The target is an HTH cro/C1-type domain-containing protein, and the binder is an antibody Fv with a heavy and a light chain, each numbered sequentially from its first residue.

Target sequence (possibly one domain of the full protein): MKLQNRVREFRAKHRLSQGDLGKAIGSSRQTISLIERGDYAPSIVLSLKIAHIFNVPVEEIFTLVEGEEDDEE

Starting binder: VH: QVQLVQSGAEVKKPGSSVKVSCRASGGTDKWARFSWVRQAPGQGLEWMGGILPIVGLTHYAQKFQGRVTITADASTSTAYMELSSLRSEDTAVYYCARTNYGYVKIISKKDKDFDYWGQGTLVTVSS VL: AIRMTQSPSSVSASVGDRVTITCRASQSVRRYLAWYQQKPGKAPKLLIYSTSTLQSGVPSRFSGSGSGTDFTLTISSLQPEDFATYYCQQYRTPPWTFGPGTKVDIK

Structure prediction before any mutation:
Amino acid sequence: MKLQNRVREFRAKHRLSQGDLGKAIGSSRQTISLIERGDYAPSIVLSLKIAHIFNVPVEEIFTLVEGEEDDEE
Amino acid sequence: QVQLVQSGAEVKKPGSSVKVSCRASGGTDKWARFSWVRQAPGQGLEWMGGILPIVGLTHYAQKFQGRVTITADASTSTAYMELSSLRSEDTAVYYCARTNYGYVKIISKKDKDFDYWGQGTLVTVSS
Amino acid sequence: AIRMTQSPSSVSASVGDRVTITCRASQSVRRYLAWYQQKPGKAPKLLIYSTSTLQSGVPSRFSGSGSGTDFTLTISSLQPEDFATYYCQQYRTPPWTFGPGTKVDIK
Repeated sequence: MKLQNRVREFRAKHRLSQGDLGKAIGSSRQTISLIERGDYAPSIVLSLKIAHIFNVPVEEIFTLVEGEEDDEE
Repeated sequence: QVQLVQSGAEVKKPGSSVKVSCRASGGTDKWARFSWVRQAPGQGLEWMGGILPIVGLTHYAQKFQGRVTITADASTSTAYMELSSLRSEDTAVYYCARTNYGYVKIISKKDKDFDYWGQGTLVTVSS
Repeated sequence: AIRMTQSPSSVSASVGDRVTITCRASQSVRRYLAWYQQKPGKAPKLLIYSTSTLQSGVPSRFSGSGSGTDFTLTISSLQPEDFATYYCQQYRTPPWTFGPGTKVDIK
């Protein structure tokens, strides 16, 4: 299972910098950057805060994607 | 207990502007959203727009885009709605509302209920 | 914007009657649907959010059902205090929109 996300898309739509979003949810610009690249899966708490900020359901932002033969040991 | 207290009724001439305030007595949570909803006499409810003060994000209904400005001052727990280029059809009661229901349920120490509305502000636009 | 319609526009009913109000969205709002009650001269009051979740303090005679585009508010046994206008509202996608309302009057 891989986590895909639309954080960058929603952030750009709302004209928020990575720093702005990070500050609002009690995180950092660097953490937002890692989330957007798919290098860091946010906690449930962080994901719900992001969904609240963007005013959309959390499942509009985050999607689990099957097809993990290359990602399995 | 949170109460939303709005500014008083106004009588305006066509072409002018009105600015209505909505103060959350007892403060409000930084996660709270404010919405403005109006109701013309004998008519239904019309959502005008809203603001999430923590990030300053606004959304406006297309009908009011370009004429409405919604702002918030977190230091006074007050939201504002300004409507410009008033017409007689803008005569209505204007409500501010704060809701905690939505995509994410947030339970605040200050805002235990999910729905608060101001008392309404009558704006009359007449020549 | 997602357009909301309601049916009927009004209904005359007696105390004790079962009243059913429907709400239709122009595209799916999934379960992000609220119901409001409004009495003359008063601000709206939230009854139901997330399609079927009763707001605190709302009597159990109120219930909501549906999903996607078709939703129903039911008052199982109408009480004198229930004569009011009822609005649905979608909150899936801004701009949030209200239905046109359904007036419940004394027969």

Every structure and every outcome described here comes from a structure prediction model; nothing has been measured.

Problem. The working design is the starting binder. Take heavy Ile106, in the third heavy loop (CDR-H3), and make the swap p.Ile106Val, one greasy branched side chain for a slightly smaller one. What happens to the predicted ranking?

Solution. Nothing much: the variant ranks about level, and the working design stays as it is. Heavy Ile106 lies against the target's His52, and Val106 does the same. The likely reason is that valine is still hydrophobic and keeps that contact despite its smaller size.

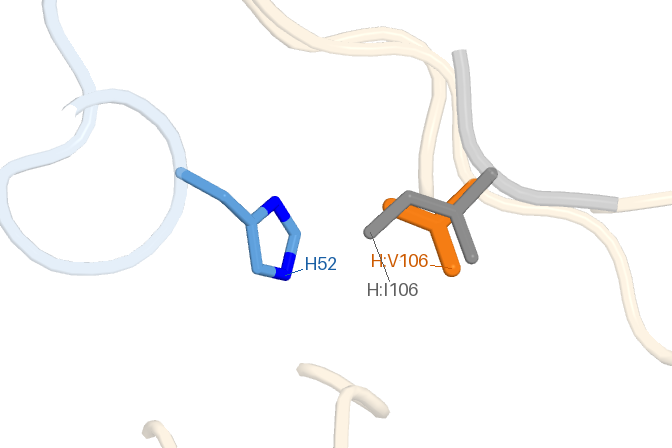
Heavy p.Ile106Val beside the target's His52, with the old side chain in gray, the new one in orange and the target in blue. The close-ups each come from a single predicted structure, whose polar contacts are dashed; a bond that most other predictions lack is treated as absent in the text.

Problem. Now three swaps together: heavy p.Leu52Met in CDR-H2, heavy p.Val104Ala in CDR-H3, and light p.Arg30Ile in CDR-L1. Does the working design gain or lose?

Solution. This variant ranks worse, so it is set aside. In the working design, heavy Leu52 rests on the target's Ile53, heavy Val104 nestles against Leu48, Ala51 and His52 of the target, and light Arg30 forms a salt bridge with the target's Glu59. The prediction settles on no reliable position for the replacements, so their new contacts can't be read. Alanine offers less hydrophobic surface than valine, which may be part of the loss, but the three swaps can't be separated here.

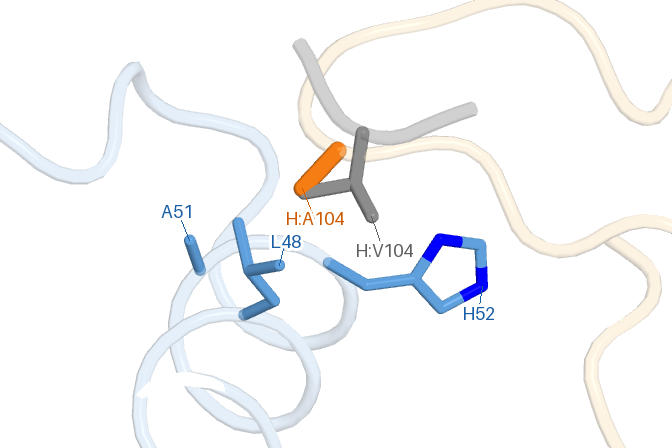
Heavy p.Val104Ala, with the target's Leu48, Ala51 and His52.

Problem. Move to the light chain's third loop, CDR-L3. The swap is p.Pro94Ser, a rigid ring for a small polar side chain. Which way does the ranking move?

Solution. Neither way that matters: computed binding is about unchanged, and the working design stands. Light Pro94 only grazes the target's Asn55, and Ser94 keeps no lasting contact at all. Presumably there is little here to lose.

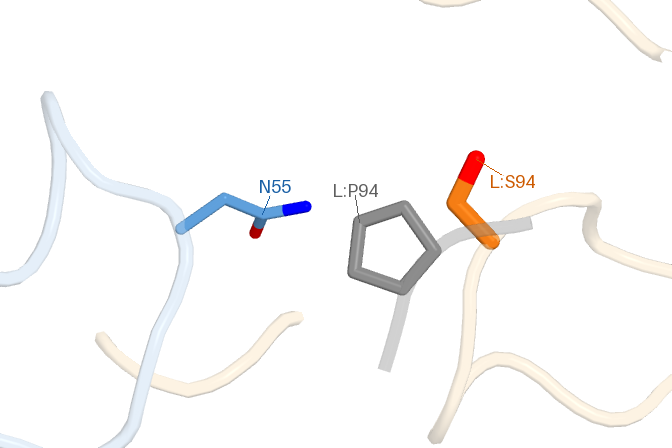
Light p.Pro94Ser near the target's Asn55.

Problem. Four swaps arrive at once: heavy p.Leu52Met in CDR-H2, heavy p.Tyr103Lys and p.Ile106Glu in CDR-H3, and light p.Trp96Glu in CDR-L3. How does a variant with three new charged side chains fare?

Solution. It comes out far behind in the prediction and is not carried forward. Before the swaps, heavy Leu52 touches the target's Ile53, heavy Tyr103 lies along Asn55, Val56 and Pro57, heavy Ile106 meets His52, and light Trp96 brushes Asn55. Afterward none of the new side chains has a dependable modelled position. A fair inference is that charge suits these largely hydrophobic contacts poorly, though no single swap can be blamed.

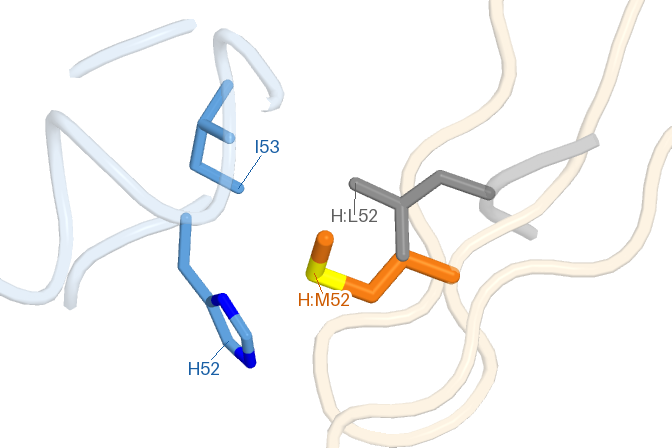
Heavy p.Leu52Met, with the target's His52 and Ile53.

Problem. Here is position 52 by itself. Heavy p.Leu52Val keeps the side chain greasy but shortens it. Is that close enough?

Solution. Not in this prediction: the variant scores below the working design, which is kept. Leu52 lies against the target's Ile53, while Val52 has no trustworthy placement. Valine is smaller, so it may cover Ile53 less well. Because this swap is alone, the loss belongs to it.

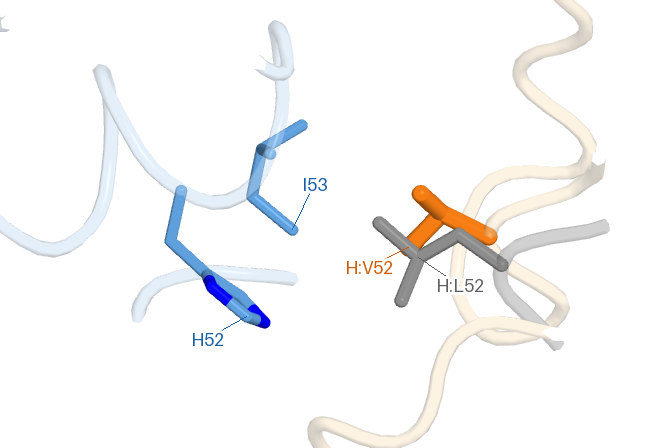
Heavy p.Leu52Val, with the target's His52 and Ile53.

Problem. Light Arg31 sits in CDR-L1 and makes no lasting contact with the target. Swap it for a neutral, shorter residue, p.Arg31Asn. Can a residue off the interface change the ranking?

Solution. It can: this variant ranks better and becomes the working design. Asn31 makes no lasting contact either, and the neighboring light Tyr32 even gives up its contact with the target's Pro57. The contacts therefore do not explain the gain, though the swap, made alone, accounts for it.

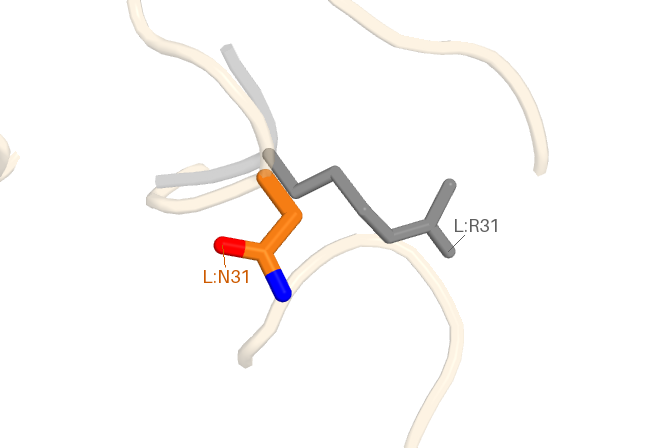
Light p.Arg31Asn, with the old binder laid onto the new pose and no target residue close enough to be drawn.

Problem. On that new working design, try three swaps: heavy p.Leu57Ile in CDR-H2, heavy p.Tyr103Phe in CDR-H3, and light p.Pro94Tyr in CDR-L3. What does the trio do?

Solution. Computed binding goes up, and all three swaps are carried forward. Heavy Leu57 touches the target's His14 and Leu16; Ile57 keeps only His14. Heavy Phe103 covers the same Asn55, Val56 and Pro57 as the tyrosine did. Light Tyr94 changes most, replacing a glancing touch with a hydrogen bond to the target's Asn55 and contact along it, and light Arg92 gains a salt bridge with Glu60. The larger, polar-tipped tyrosine plausibly helps, but the trio shares the credit.

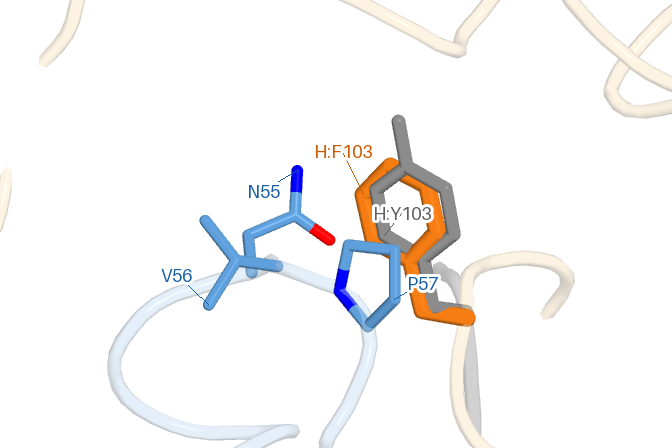
Heavy p.Tyr103Phe, with the target's Asn55, Val56 and Pro57.

Problem. One of those swaps can be tested by undoing it. Heavy p.Phe103Tyr puts the hydroxyl back and leaves everything else in place. Does the ranking fall back?

Solution. It holds about level, and the working design keeps Phe103. Either ring lies against the target's Asn55, Val56 and Pro57. The salt bridge between light Arg92 and the target's Glu60 disappears, yet the ranking hardly registers it. The hydroxyl seems to matter little, probably because the ring supplies the contact in both cases.

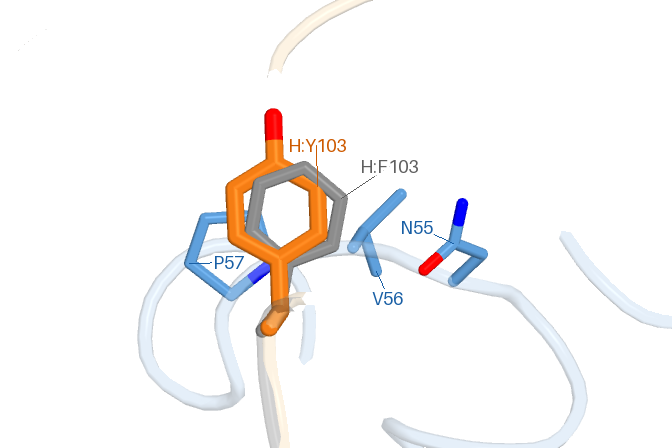
Heavy p.Phe103Tyr, with the target's Asn55, Val56 and Pro57.

Problem. Next come heavy p.Pro53Leu and p.Ile57Leu in CDR-H2, with heavy p.Phe114Glu near the end of CDR-H3. Neither Pro53 nor Phe114 holds a lasting contact with the target. Is this variant safe?

Solution. Far from it: the variant ranks far worse, and the working design is unchanged. Leu57 still touches the target's His14, while Leu53 and Glu114 reach nothing lasting. Heavy Val55 loses its contact with the target's Leu16. Leucine at 57 already served in earlier working designs, so it is an unlikely sole cause; suspicion shifts to the other two swaps, which remain unseparated.

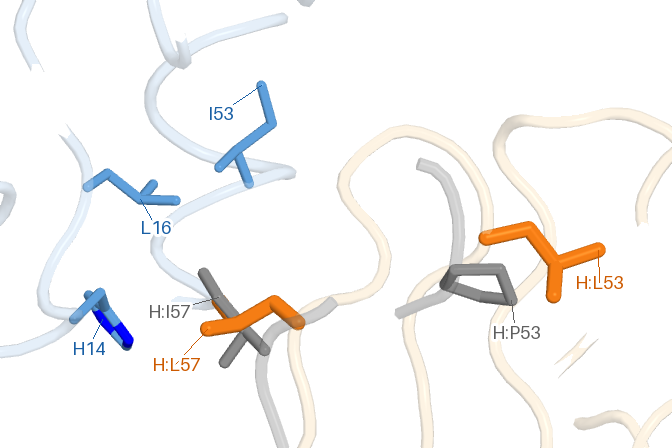
Heavy p.Ile57Leu and p.Pro53Leu, with the target's His14, Leu16 and Ile53.

Problem. Return to heavy position 106, this time with a polar side chain: p.Ile106Gln, alone. How much does the change of character count?

Solution. A great deal: the variant falls far behind in the prediction and goes no further. Ile106 rests on the target's His52, whereas Gln106 has no lasting contact, and light Tyr94 also loses its hydrogen bond to Asn55. Valine kept both the contact and the ranking, so the likely need is for a hydrophobic side chain.

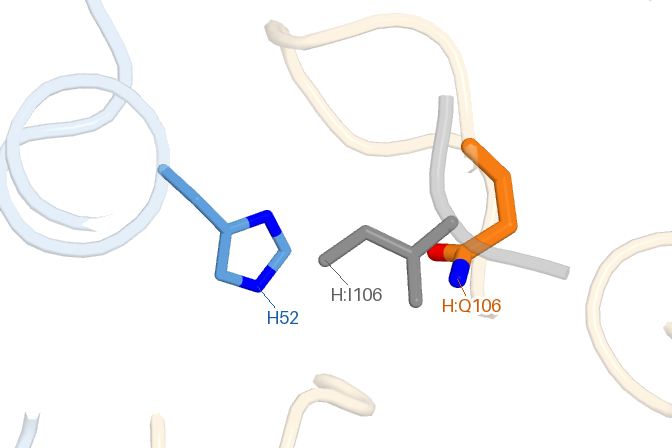
Heavy p.Ile106Gln beside the target's His52.

Problem. Four swaps again: heavy p.Tyr101Leu and p.Lys110Asn in CDR-H3, light p.Arg30Ser in CDR-L1, and light p.Tyr94Phe in CDR-L3. Where does the sum land?

Solution. About where it began, so the working design stays. Heavy 101 and 110 make no lasting target contact before or after. Ser30 gives up the salt bridge that light Arg30 makes with the target's Glu59. Phe94, lacking a hydroxyl, gives up the hydrogen bond to Asn55 but still lies against it. Neither loss looks costly, although gains and losses could be cancelling.

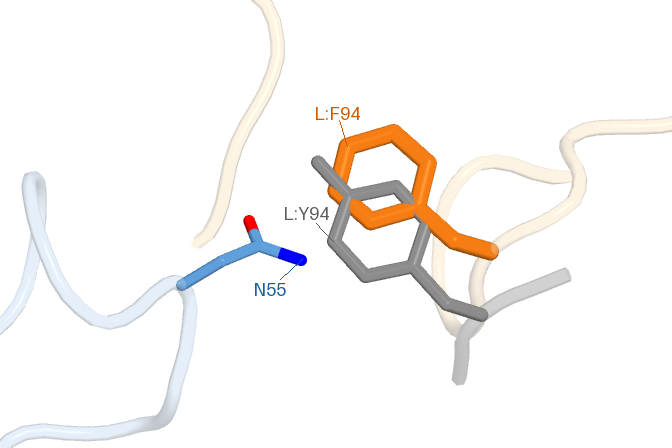
Light p.Tyr94Phe beside the target's Asn55.

Problem. Consider heavy p.Arg33His in CDR-H1, heavy p.Ile54Met in CDR-H2, and heavy p.Phe103Trp and p.Val104Leu in CDR-H3. Can the site take these mostly bulkier or reshaped side chains?

Solution. The prediction says no, by a wide margin: the variant ranks far worse and is dropped. Arg33 hydrogen-bonds to the target's His52 backbone and to Asn55. Ile54 touches Ala24, Phe103 covers Asn55, Val56 and Pro57, and Val104 fits against Leu48, Ala51 and His52. No replacement has a reliable modelled position. Extra bulk at 103 and 104 may be hard to accommodate, but the swaps cannot be told apart.

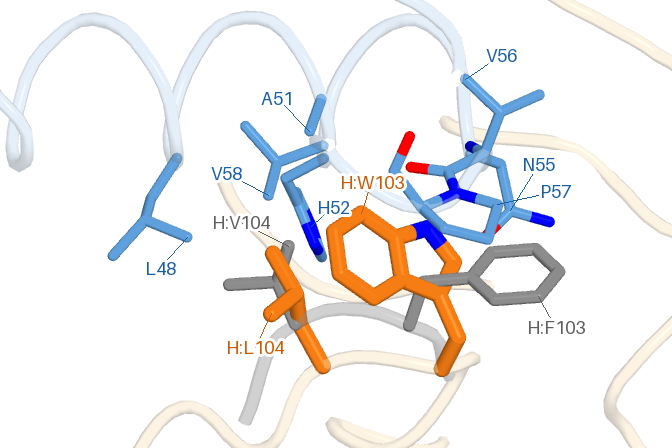
Heavy p.Phe103Trp and p.Val104Leu, with the target's Leu48, Ala51, His52, Asn55, Val56, Pro57 and Val58.

Problem. Now heavy p.Tyr101Leu, p.Phe103Leu and p.Lys110Asn, all in CDR-H3, with light p.Arg30Ser in CDR-L1. Light Tyr94 is left alone. What does an aliphatic side chain at 103 do in this company?

Solution. The variant comes out ahead and becomes the working design. Leu103 still covers the target's Asn55, Val56 and Pro57, and Ser30 again gives up the salt bridge with Glu59. Three of these swaps ranked about level when joined to p.Tyr94Phe, so the gain points toward Leu103, or toward keeping Tyr94. The contacts themselves don't show why leucine would improve on phenylalanine.

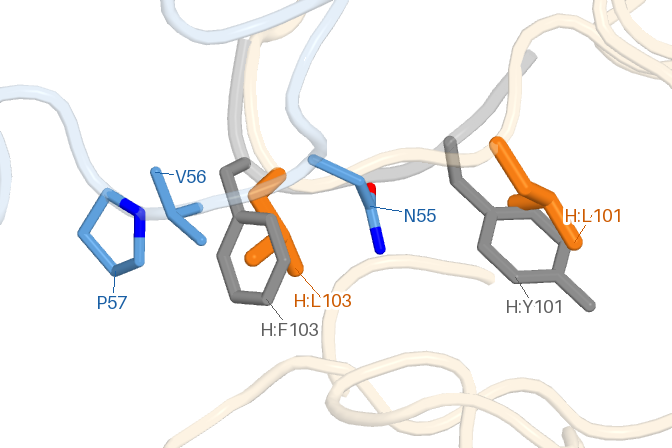
Heavy p.Phe103Leu and p.Tyr101Leu, with the target's Asn55, Val56 and Pro57.

Problem. Try heavy p.Arg33Ser in CDR-H1, heavy p.Ile57Tyr and p.His59Phe in CDR-H2, and heavy p.Val104Asn in CDR-H3. Do two new aromatics make up for what the other swaps remove?

Solution. Computed binding goes down sharply, and the working design is retained. Arg33 hydrogen-bonds to the target's His52 and Asn55, Ile57 touches His14, His59 grazes His14, and Val104 meets Leu48, Ala51 and His52. The replacements have no dependable placement. Polar asparagine is probably a poor match for Leu48 and Ala51, but the blame is shared.

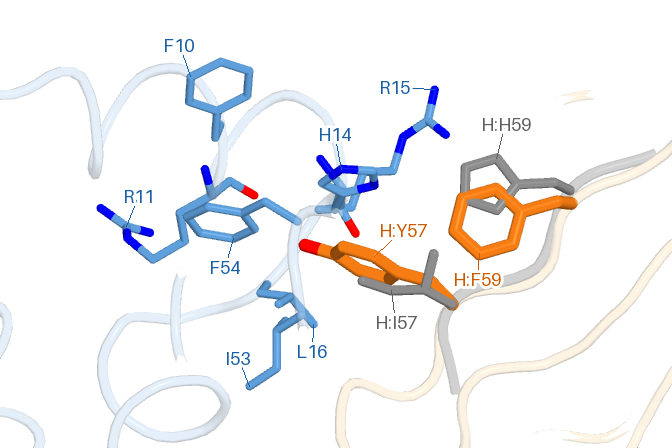
Heavy p.Ile57Tyr and p.His59Phe, with the variant laid onto the earlier design's pose, near the target's Phe10, Arg11, His14, Arg15, Leu16, Ile53 and Phe54.

Problem. Finally, heavy p.Arg33Met in CDR-H1, heavy p.Gly102Phe and p.Leu103Phe in CDR-H3, and light p.Tyr94Ile in CDR-L3. Does added hydrophobic surface pay?

Solution. It does not: the variant scores far below the working design, which stands. There are new contacts, with Phe102 against the target's His52 and Asn55, and the backbone of Phe103 hydrogen-bonding to Asn55. But Met33 and Ile94 now only graze Asn55. Methionine's side chain cannot replace arginine's hydrogen bonds to His52 and Asn55, a plausible part of the loss, though not an isolated one.

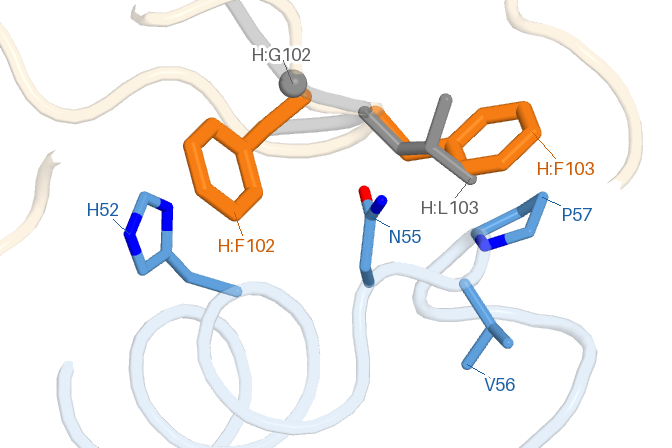
Heavy p.Leu103Phe and p.Gly102Phe, with the target's His52, Asn55, Val56 and Pro57.

The best design overall is therefore the one that brought in Leu103, and it ranks far better than the starting binder in the prediction.

Final binder: VH: QVQLVQSGAEVKKPGSSVKVSCRASGGTDKWARFSWVRQAPGQGLEWMGGILPIVGITHYAQKFQGRVTITADASTSTAYMELSSLRSEDTAVYYCARTNLGLVKIISKNDKDFDYWGQGTLVTVSS VL: AIRMTQSPSSVSASVGDRVTITCRASQSVSNYLAWYQQKPGKAPKLLIYSTSTLQSGVPSRFSGSGSGTDFTLTISSLQPEDFATYYCQQYRTYPWTFGPGTKVDIK

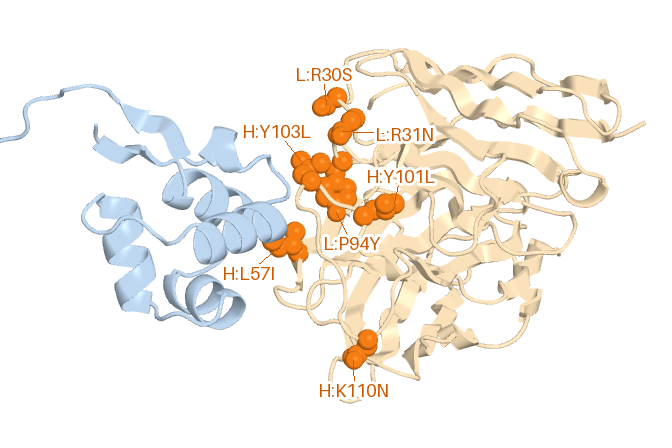
The whole final complex, with the target in pale blue, the binder in pale orange, and side chains that differ from the start as orange spheres.

What, then, do the predictions favor against this target? The heavy chain carries most of the interface. Position 106 needs a hydrophobic side chain against the target's His52: valine serves about as well as isoleucine, while glutamine alone costs a great deal. Position 52 favors leucine on Ile53; valine alone ranks worse, and methionine appears only in losing groups. At 104, valine fits against Leu48, Ala51 and His52, and alanine, leucine and asparagine all appear in losing groups. Position 103 wants a hydrophobic contact with Asn55, Val56 and Pro57. Tyrosine and phenylalanine are nearly interchangeable there, leucine belongs to the best design, and lysine and tryptophan appear only in groups that fall far behind.

Arg33 is worth keeping for its hydrogen bonds to His52 and Asn55, since every group that replaces it ranks far worse, though none tests it alone. Trp31, which lies against Lys49, His52 and Ile53, was never varied. At 57, isoleucine or leucine can meet His14.

The light chain contributes at the edge. Tyr94 beside Asn55 arrives with a gain, but a shared one. Asn31 helps for reasons the contacts leave open, and the Arg30 salt bridge with Glu59 looks dispensable. Above all, avoid polar or charged side chains at the hydrophobic heavy-chain contacts, and be wary of changing Pro53 and Phe114 together, even though neither touches the target lastingly.